# Editing a minibinder against a Mytilus death domain protein

A glutamine on one of the target's helices forms hydrogen bonds with the binder's backbone, just where a binder helix gives way to a loop. The target is a death domain-containing protein from Mytilus, and the binder is an 89-residue minibinder. Every structure and effect on binding here is a prediction model's presumably reasonable guess, not a measurement.

Target sequence: MSIPDDILDCIPSDEIVDRLAPLIGKIVFQLGIELGLSVEDLESIKEKWDRDLTAQNKEVLFTWRKDRTVKPTIRVLEQAFVNIGKGARCLKEVLKDVDPNTLKAVEIVTDRIRENKDRIIQDIQTSQILDHMMTNLVISVDDRRRIEQHAGQDDQNKALLDIVIKMREPAYSVFVDGLRLSDWNVPLYKVRLQKNYLKVITDIQHDSIVDHLITRDVVSVDDGKKIESGKTPQEKNRTLMDMLLRKNEQGFNEFLKALQKDSIYADLADQIEKTEVTSTDMATLYKCLK

Starting binder: SKEKREKLKKELEEILDDESLSDFEKAEKLLKVMRKYFTAFTDLDDLIELKKEAKKAIKKAAKNPEQKLPMAFMAQAQYGRRRAWFLFN

Predicted structure:
């Protein structure tokens, strides 16, 4: 079956790239050349992912998709496969179950950002967006350094936006959520902690955790006395959680470290750390904290 | 591979040395050989070698500076814009 035009005109998602990369095989460099990558790009990809064809093919596709000089549509990608003489069977197989409405939704958000670029540059708080993106592990320390080298907020926001337009999912969705959350100033770690509130209260014993937090200056000795004044283990744990929710991200990180010290809490620590945070979650928490 | 690289060089030299071919016929045949090896080579080092050999062959085939433009046009028509850019830049 031919690929529908409404899919062909969309930009391939991260999921499509991830599913396609293992199927491409040895044509990675021919594909990269056909998609317009330079020799320098291809040499870097070969060195970075030596002997890993799947990783090389992912990086070729991601590098191509980041360059928006020509819209990086599935139509362009299909033509590249045809031009190499390998046909597009692997692309058709990956796309057979794709919902074009989902693919279009991501593209609409991207286009809205491009259309409103000047307004976004003037309005966003660079450091808050960068903190959010660093917290979600979608931007590197080097990327942040390059952005922060610019003298003014407007120039920093322009540099940030130029990087984001070329980013992979989920990085792009994280940026968009960061824009919405910067107006509300709701820290990501508080959502993760709040969503696990009942599990933590039920499952932990506070004493070694509190000792660690006192040692790291997250809570005071007086805070420790307030926690110990609880009449039940659950009341003590509740007091601790309420304090952590009022602290900062460093306090959250030390709480995770305290849990990770003991193998009994390894699953709980992992659950908290991997808790999905949506824009709806952030908005809801912001209302609760008001 | 070394064997495929030597075959490439030999095929290009045979076309360049054939005095029965017009400059246009040489350009057309050279581009066909370059297309053949572009699809045959999977290793990046081989593709870079193809680029080097393509540049040498085209310079030798272009006895007149004006012939560079027809060959670049033919490359774009036969290889697509991206492959022509790779070979000639």
């Amino acid at each position: 079956m031919s690929i529908p035009d409404d899919i062909l005109d969309c930009i391939p998602s991260d999921e499509i790239v991830d599913r396609l990369a293992p199927l491409i095989g040895k044509i990675v460099f021919q594909l990269g050349i056909e998609l317009g990558l330079s020799v320098e790009d291809l040499e870097s990809i070969k060195e970075k992912w030596d002997r890993d064809l799947t990783a090389q093919n992912k990086e070729v596709l991601f590098t191509w998709r980041k360059d928006r000089t020509v819209k990086p549509t599935i139509r362009v990608l299909e033509q590249a496969f045809v031009n190499i003489g390998k046909g597009a069977r692997c692309l058709k197989e990956v796309l057979k179950d794709v919902d074009p409405n989902t693919l279009k939704a991501v593209e609409i958000v991207t286009d809205r950002i491009r259309e409103n670029k000047d307004r976004i540059i003037q309005d966003i708080q660079t450091s808050q967006i960068l903190d959010h993106m660093m917290t979600n592990l979608v931007i590197s320390v080097d990327d942040r350094r390059r952005i922060e080298q610019h003298a003014g907020q407007d120039d920093q926001n322009k540099a940030l936006l130029d990087i984001v337009i070329k980013m992979r999912e989920p990085a792009y969705s994280v940026f968009v959520d960061g824009l919405r959350l910067s107006d509300w100033n709701v820290p990501l770690y508080k959502v993760r902690l709040q969503k696990n509130y009942l599990k933590v209260i039920t499952d932990i014993q506070h004493d070694s955790i509190v000792d660690h937090l006192i040692t790291r200056d997250v809570v005071s000795v007086d805070d420790g006395k307030k926690i110990e004044s609880g009449k039940t283990p659950q009341e003590k744990n509740r007091t601790l959680m309420d304090m952590l929710l009022r602290k900062n991200e460093q306090g959250f990180n030390e709480f995770l470290k305290a849990l990770q010290k003991d193998s009994i809490y390894a699953d709980l620590a992992d659950q908290i750390e991997k808790t999905e945070v949506t824009s709806t979650d952030m908005a809801t928490l912001y209302k609760c904290l008001k | 591979s070394k064997e495929k690289r030597e075959k490439l060089k030999k095929e290009l030299e045979e076309i360049l040395d054939d005095e029965s071919l017009s400059d246009f016929e040489k350009a057309e045949k050279l581009l066909k050989v370059m297309r053949k090896y572009f699809t045959a080579f999977t290793d990046l080092d081989d593709l870079i070698e193809l680029k080097k050999e393509a540049k040498k062959a085209i310079k030798k085939a272009a006895k007149n500076p004006e012939q560079k433009l027809p060959m670049a046009f033919m490359a774009q028509a036969q290889y697509g814009r991206r492959r022509a850019w790779f070979l000639f830049n």

That glutamine is Q30. Near it, the target offers hydrophobic F29, I33, V39 and L42, along with charged E34, E43 and K46. Each candidate is made from, and compared with, the best design so far, called the template.

## I48Y

Problem: Binder I48, in helix 3, rests against target V39. How would you characterise the effect of I48Y on binding?

Solution: Unfavourable: binding is predicted to suffer. The binder cannot be placed reliably, so its new contacts are unknown. A tyrosine ring may be too bulky for this spot.

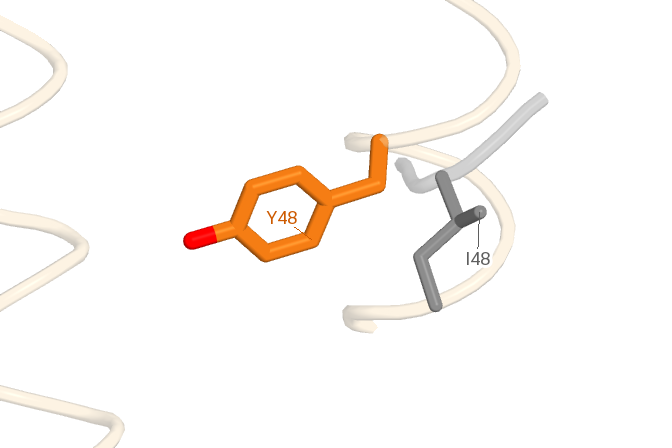
I48Y, with the old binder laid onto the new pose, the old side chain gray and the new orange; target residues, blue in close-ups, are too distant to draw. Throughout, dashed lines are the polar contacts of just the one model drawn; only those that persist from model to model count as bonds in the text.

## D45Q

Problem: Binder D45, also in helix 3, forms a salt bridge with target K46. Does D45Q weaken or strengthen binding?

Solution: It weakens predicted binding, and the pose is uncertain. Glutamine can hydrogen bond but carries no charge, so losing the attraction to lysine is a plausible cause.

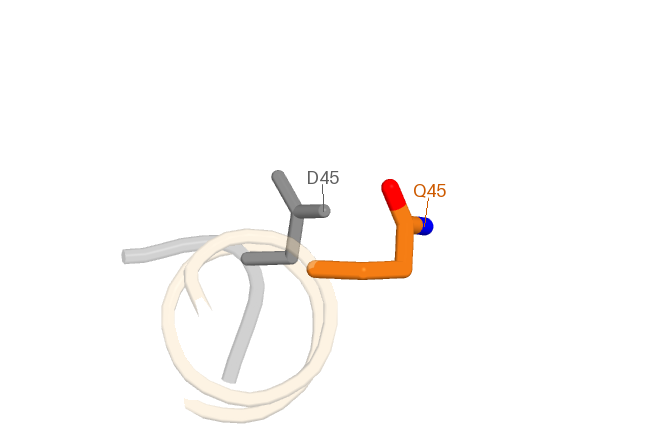
D45Q, with the old binder overlaid on the new pose and no target residue within drawing range.

## F38I+R82V

Problem: Binder F38, in helix 2, lies against target Q30 and I33 and hydrogen bonds to Q30 through its backbone. Binder R82, in helix 5, touches target E34 and G36. Is F38I+R82V an upgrade or a downgrade?

Solution: A predicted downgrade, with no dependable pose. Both new side chains branch close to the backbone, which helices tend to disfavor, but neither edit can be blamed individually.

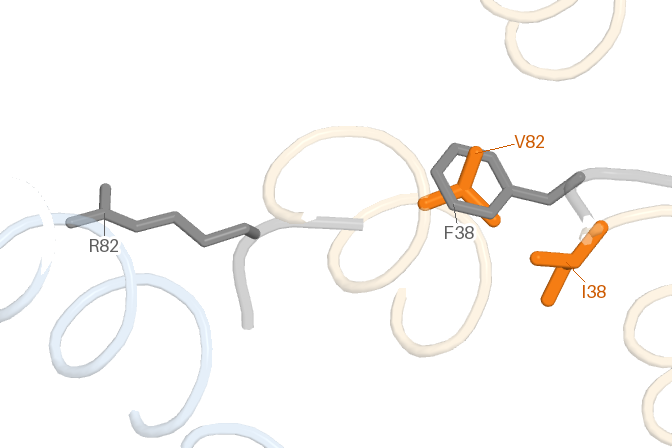
F38I+R82V, with the old binder laid over the new pose and no target residue near enough to show.

## F38N+L47Y

Problem: Binder F38 contacts target Q30 and I33, while L47, in binder helix 3, meets target F29 and I33. What effect does F38N+L47Y have?

Solution: Unfavourable: modelled binding suffers, and the binder's placement is unresolved. Both edits bring polar groups to a largely hydrophobic patch, so either or both could be responsible.

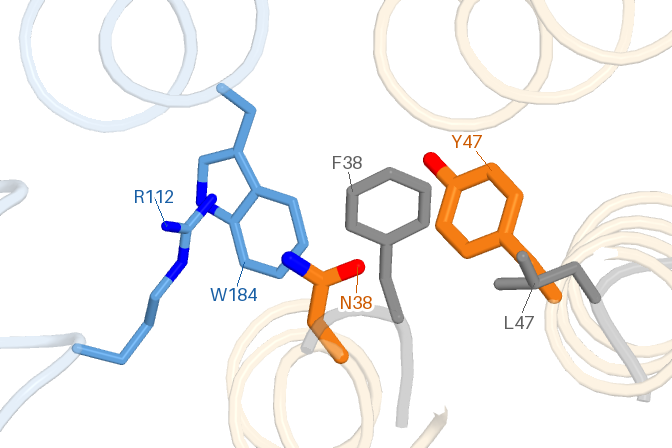
F38N+L47Y with target R112 and W184, the old binder superimposed on the new pose.

## L44R

Problem: Binder L44, in helix 3, nestles among target F29, L42, E43 and K46. Does L44R weaken or strengthen binding?

Solution: It is predicted to weaken it. No trustworthy pose emerges. Although arginine might pair with target E43, it probably fits poorly against the hydrophobic residues and positive K46.

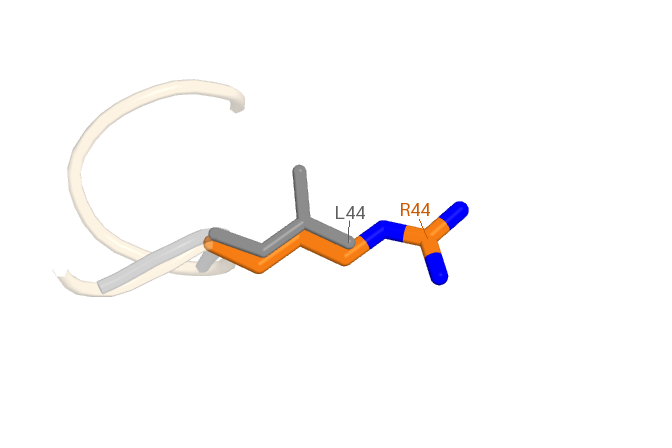
L44R, with the old binder overlaid on the new pose and no target residue close enough to draw.

## F38L+F41N

Problem: Binder F38 and the loop residue F41 both make backbone hydrogen bonds to target Q30, and F38 also covers target I33. Is F38L+F41N an upgrade or a downgrade?

Solution: A computed downgrade, without a reliable pose. The bonding backbone atoms remain, so one or both rings may help to position them.

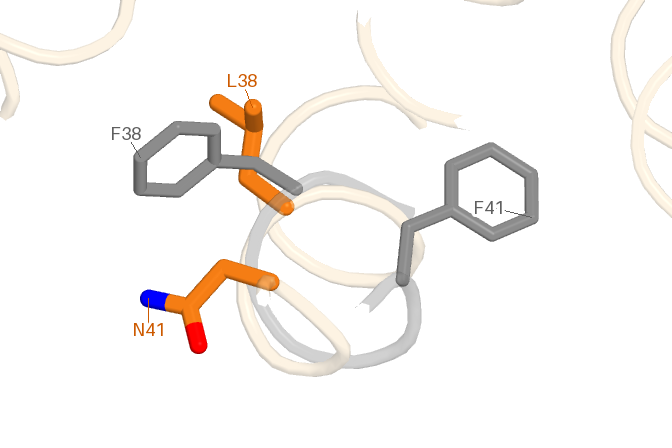
F38L+F41N, with the old binder laid onto the new pose and no target residue in drawing range.

## K7E+T42F

Problem: Binder K7, in helix 1, has no consistent target contact, and loop residue T42 only grazes target K26, F29 and Q30. How would you characterise K7E+T42F?

Solution: Unfavourable: binding is expected to suffer. The pose is too uncertain to explain why, and the charge reversal cannot be separated from the added ring.

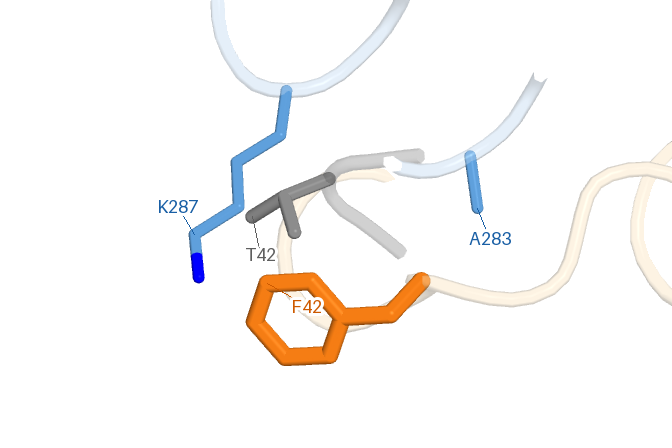
T42F with target A283 and K287, the old binder laid over the new pose.

## T42W

Problem: Binder T42, lightly brushing target K26, F29 and Q30, now changes alone. Does T42W weaken or strengthen binding?

Solution: It weakens modelled binding and leaves the placement in doubt. Both candidates with an aromatic residue here fare worse, suggesting that the loop prefers something small or polar.

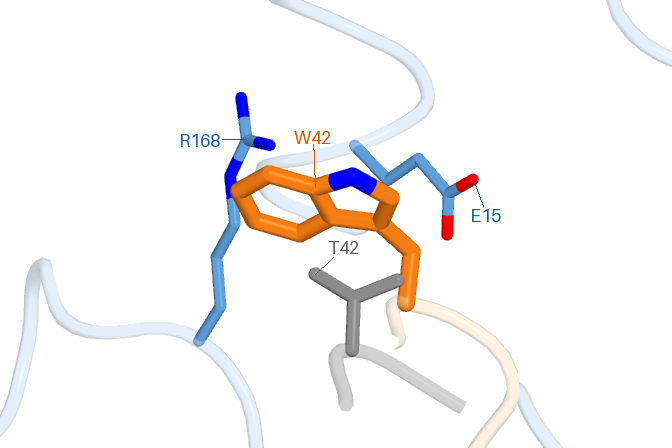
T42W with target E15 and R168, the old binder superimposed on the new pose.

## R83F

Problem: Binder R83, in helix 5, forms a salt bridge with target E34 and a hydrogen bond to the backbone of target N83. Is R83F an upgrade or a downgrade?

Solution: A predicted upgrade, and this candidate becomes the template. The phenylalanine only skims target E34, but binder R35 takes over both polar interactions. Binder L47 also trades its contact with target I33 for Q30. Perhaps R35 is better placed for the job once the competing arginine is gone.

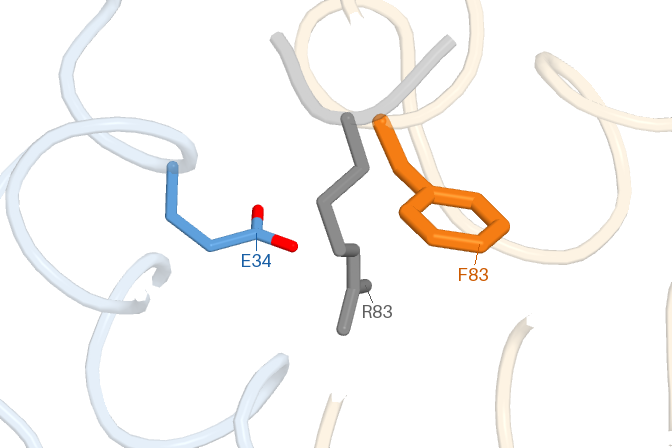
R83F with target E34, the old binder overlaid on the new pose.

## F24I+R81P

Problem: Neither binder F24, in helix 2, nor R81, in helix 5, keeps steady contact with the target. What effect does F24I+R81P have?

Solution: Favourable: predicted binding improves, and both edits join R83F in the template. Binder I24 meets target L198 and T202, and binder P81 meets target T280. Binder D23 gains contact with target I201 and a salt bridge to R238, while the backbone of binder T39 bonds to target Q30. Smaller side chains may let this face sit closer, though neither edit can take sole credit.

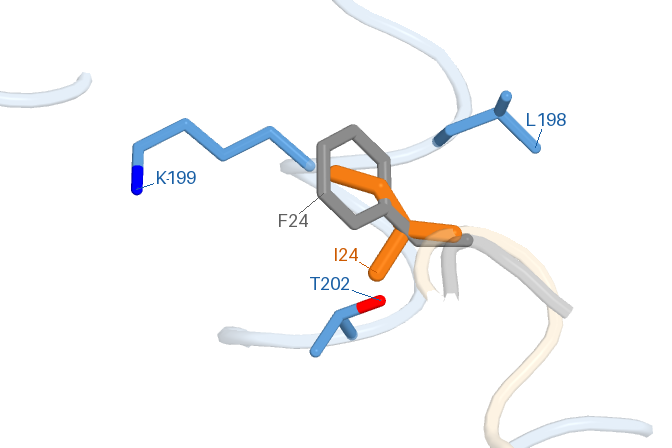
F24I with target L198, K199 and T202, the old binder laid onto the new pose.

## F73Q+Q76F

Problem: In the template's helix 4, F73 lies against target Q194, K195, D281 and T284, and binder Q76 hydrogen bonds to the last two. Does F73Q+Q76F weaken or strengthen binding?

Solution: It greatly weakens predicted binding, so the template stays. Neither new residue holds a contact, and the pose shifts. Binder D23 loses target I201 and R238, and binder I24 loses target L198. The surface apparently needs the ring, the amide or both in their original places.

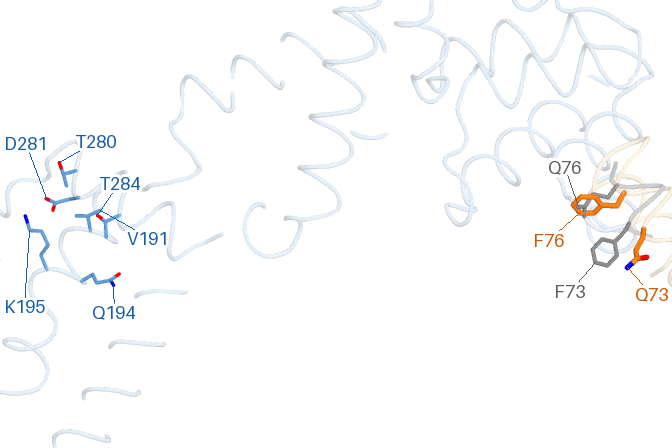
F73Q+Q76F with target V191, Q194, K195, T280, D281 and T284.

## R82G

Problem: Binder R82 now rests against target E34, L35 and G36. Is R82G an upgrade or a downgrade?

Solution: A computed upgrade, carried forward into the template. Glycine makes only glancing contact with target I33, E34 and G36, while binder W85 gains contact with G36. Removing the side chain may make room for the tryptophan to settle. The earlier valine would leave less room, but it comes paired with F38I on a different template, so the comparison is loose.

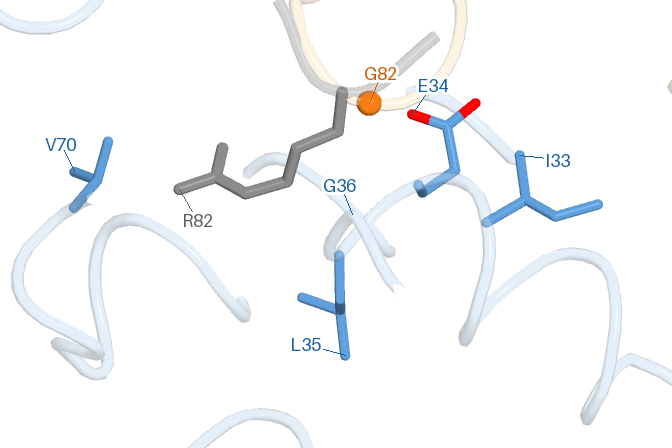
R82G with target I33, E34, L35, G36 and V70.

## F38D+F86D

Problem: Binder F38 keeps its backbone bond and touches target Q30, I33 and E34. Binder F86, in helix 5, covers target I33 and V39. How would you characterise F38D+F86D?

Solution: Strongly unfavourable: predicted binding suffers badly, and no credible pose remains. The likely cost is replacing hydrophobic cover with negative charges, which are hard to bury and could repel target E34.

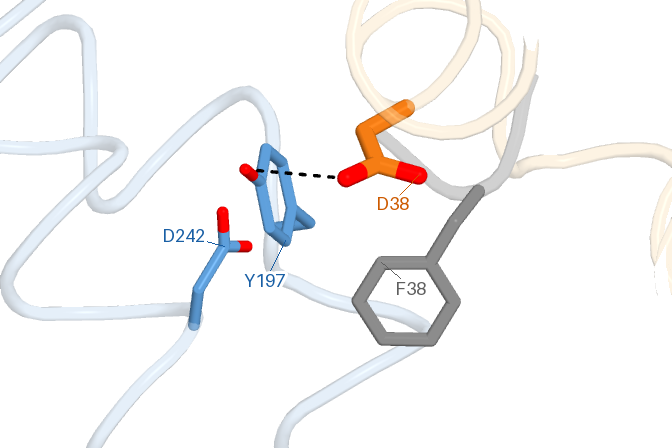
F38D with target Y197 and D242, the old binder laid over the new pose.

## L69Q+W85N

Problem: Binder L69, in helix 4, touches target Q194, L285 and C288. Binder W85, in helix 5, lies against target G36, A283, T284 and K287, and hydrogen bonds to T284. Does L69Q+W85N weaken or strengthen binding?

Solution: Neither; predicted binding is about steady, and the template is kept. Both positions lose their regular contacts, and binder K63, E66 and F88 no longer press against target R238, D242 and C288, respectively. The contacts do not explain this tolerance, which also cautions against crediting W85 for the gain from R82G.

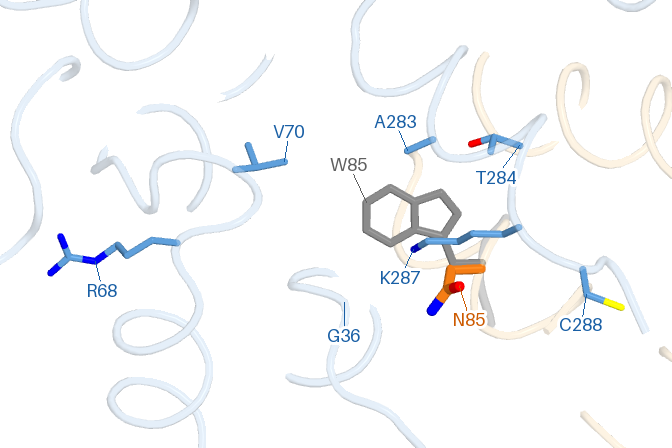
W85N with target G36, R68, V70, A283, T284, K287 and C288.

## What the target wants from a binder

The best design carries F24I+R81P+R82G+R83F and is predicted to bind far better than the start.

Final binder: SKEKREKLKKELEEILDDESLSDIEKAEKLLKVMRKYFTAFTDLDDLIELKKEAKKAIKKAAKNPEQKLPMAFMAQAQYGPGFAWFLFN

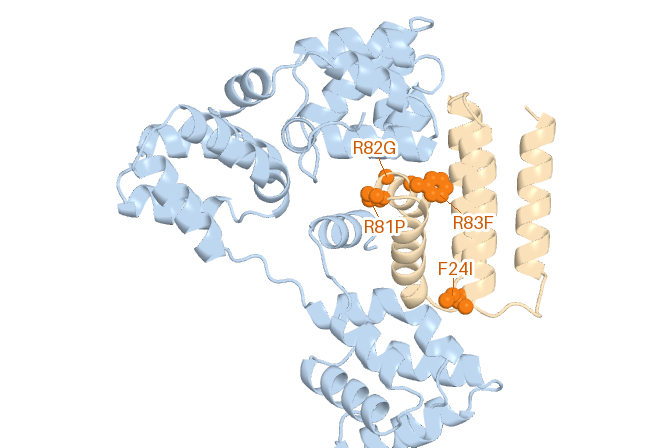
The whole final complex, with the target pale blue, the binder pale orange and side chains that differ from the start as orange spheres.

Around target F29, I33 and V39, the predictions favor hydrophobic binder residues: leucine at 44, isoleucine at 48 and, judging from paired edits, F38, L47 and F86. The binder's backbone at 38, 39 and 41 holds target Q30, and binder R35 pairs with target E34. Aspartate is preferred to glutamine at binder position 45, although its salt bridge is absent from the final contacts.

Farther along the target, the predictions favor keeping the binder's aromatic F73 and hydrogen-bonding Q76, with binder I24 against target L198 and acidic binder D23 beside target R238. At binder positions 81 to 83, proline, glycine and phenylalanine fare better than three arginines, though the proline is tested only alongside F24I. Binder L69 and W85 appear replaceable despite their broad contact.

The predictions disfavor aromatic bulk at binder positions 42 and 48, arginine at 44, acids together at 38 and 86, and swapping the residues at 73 and 76.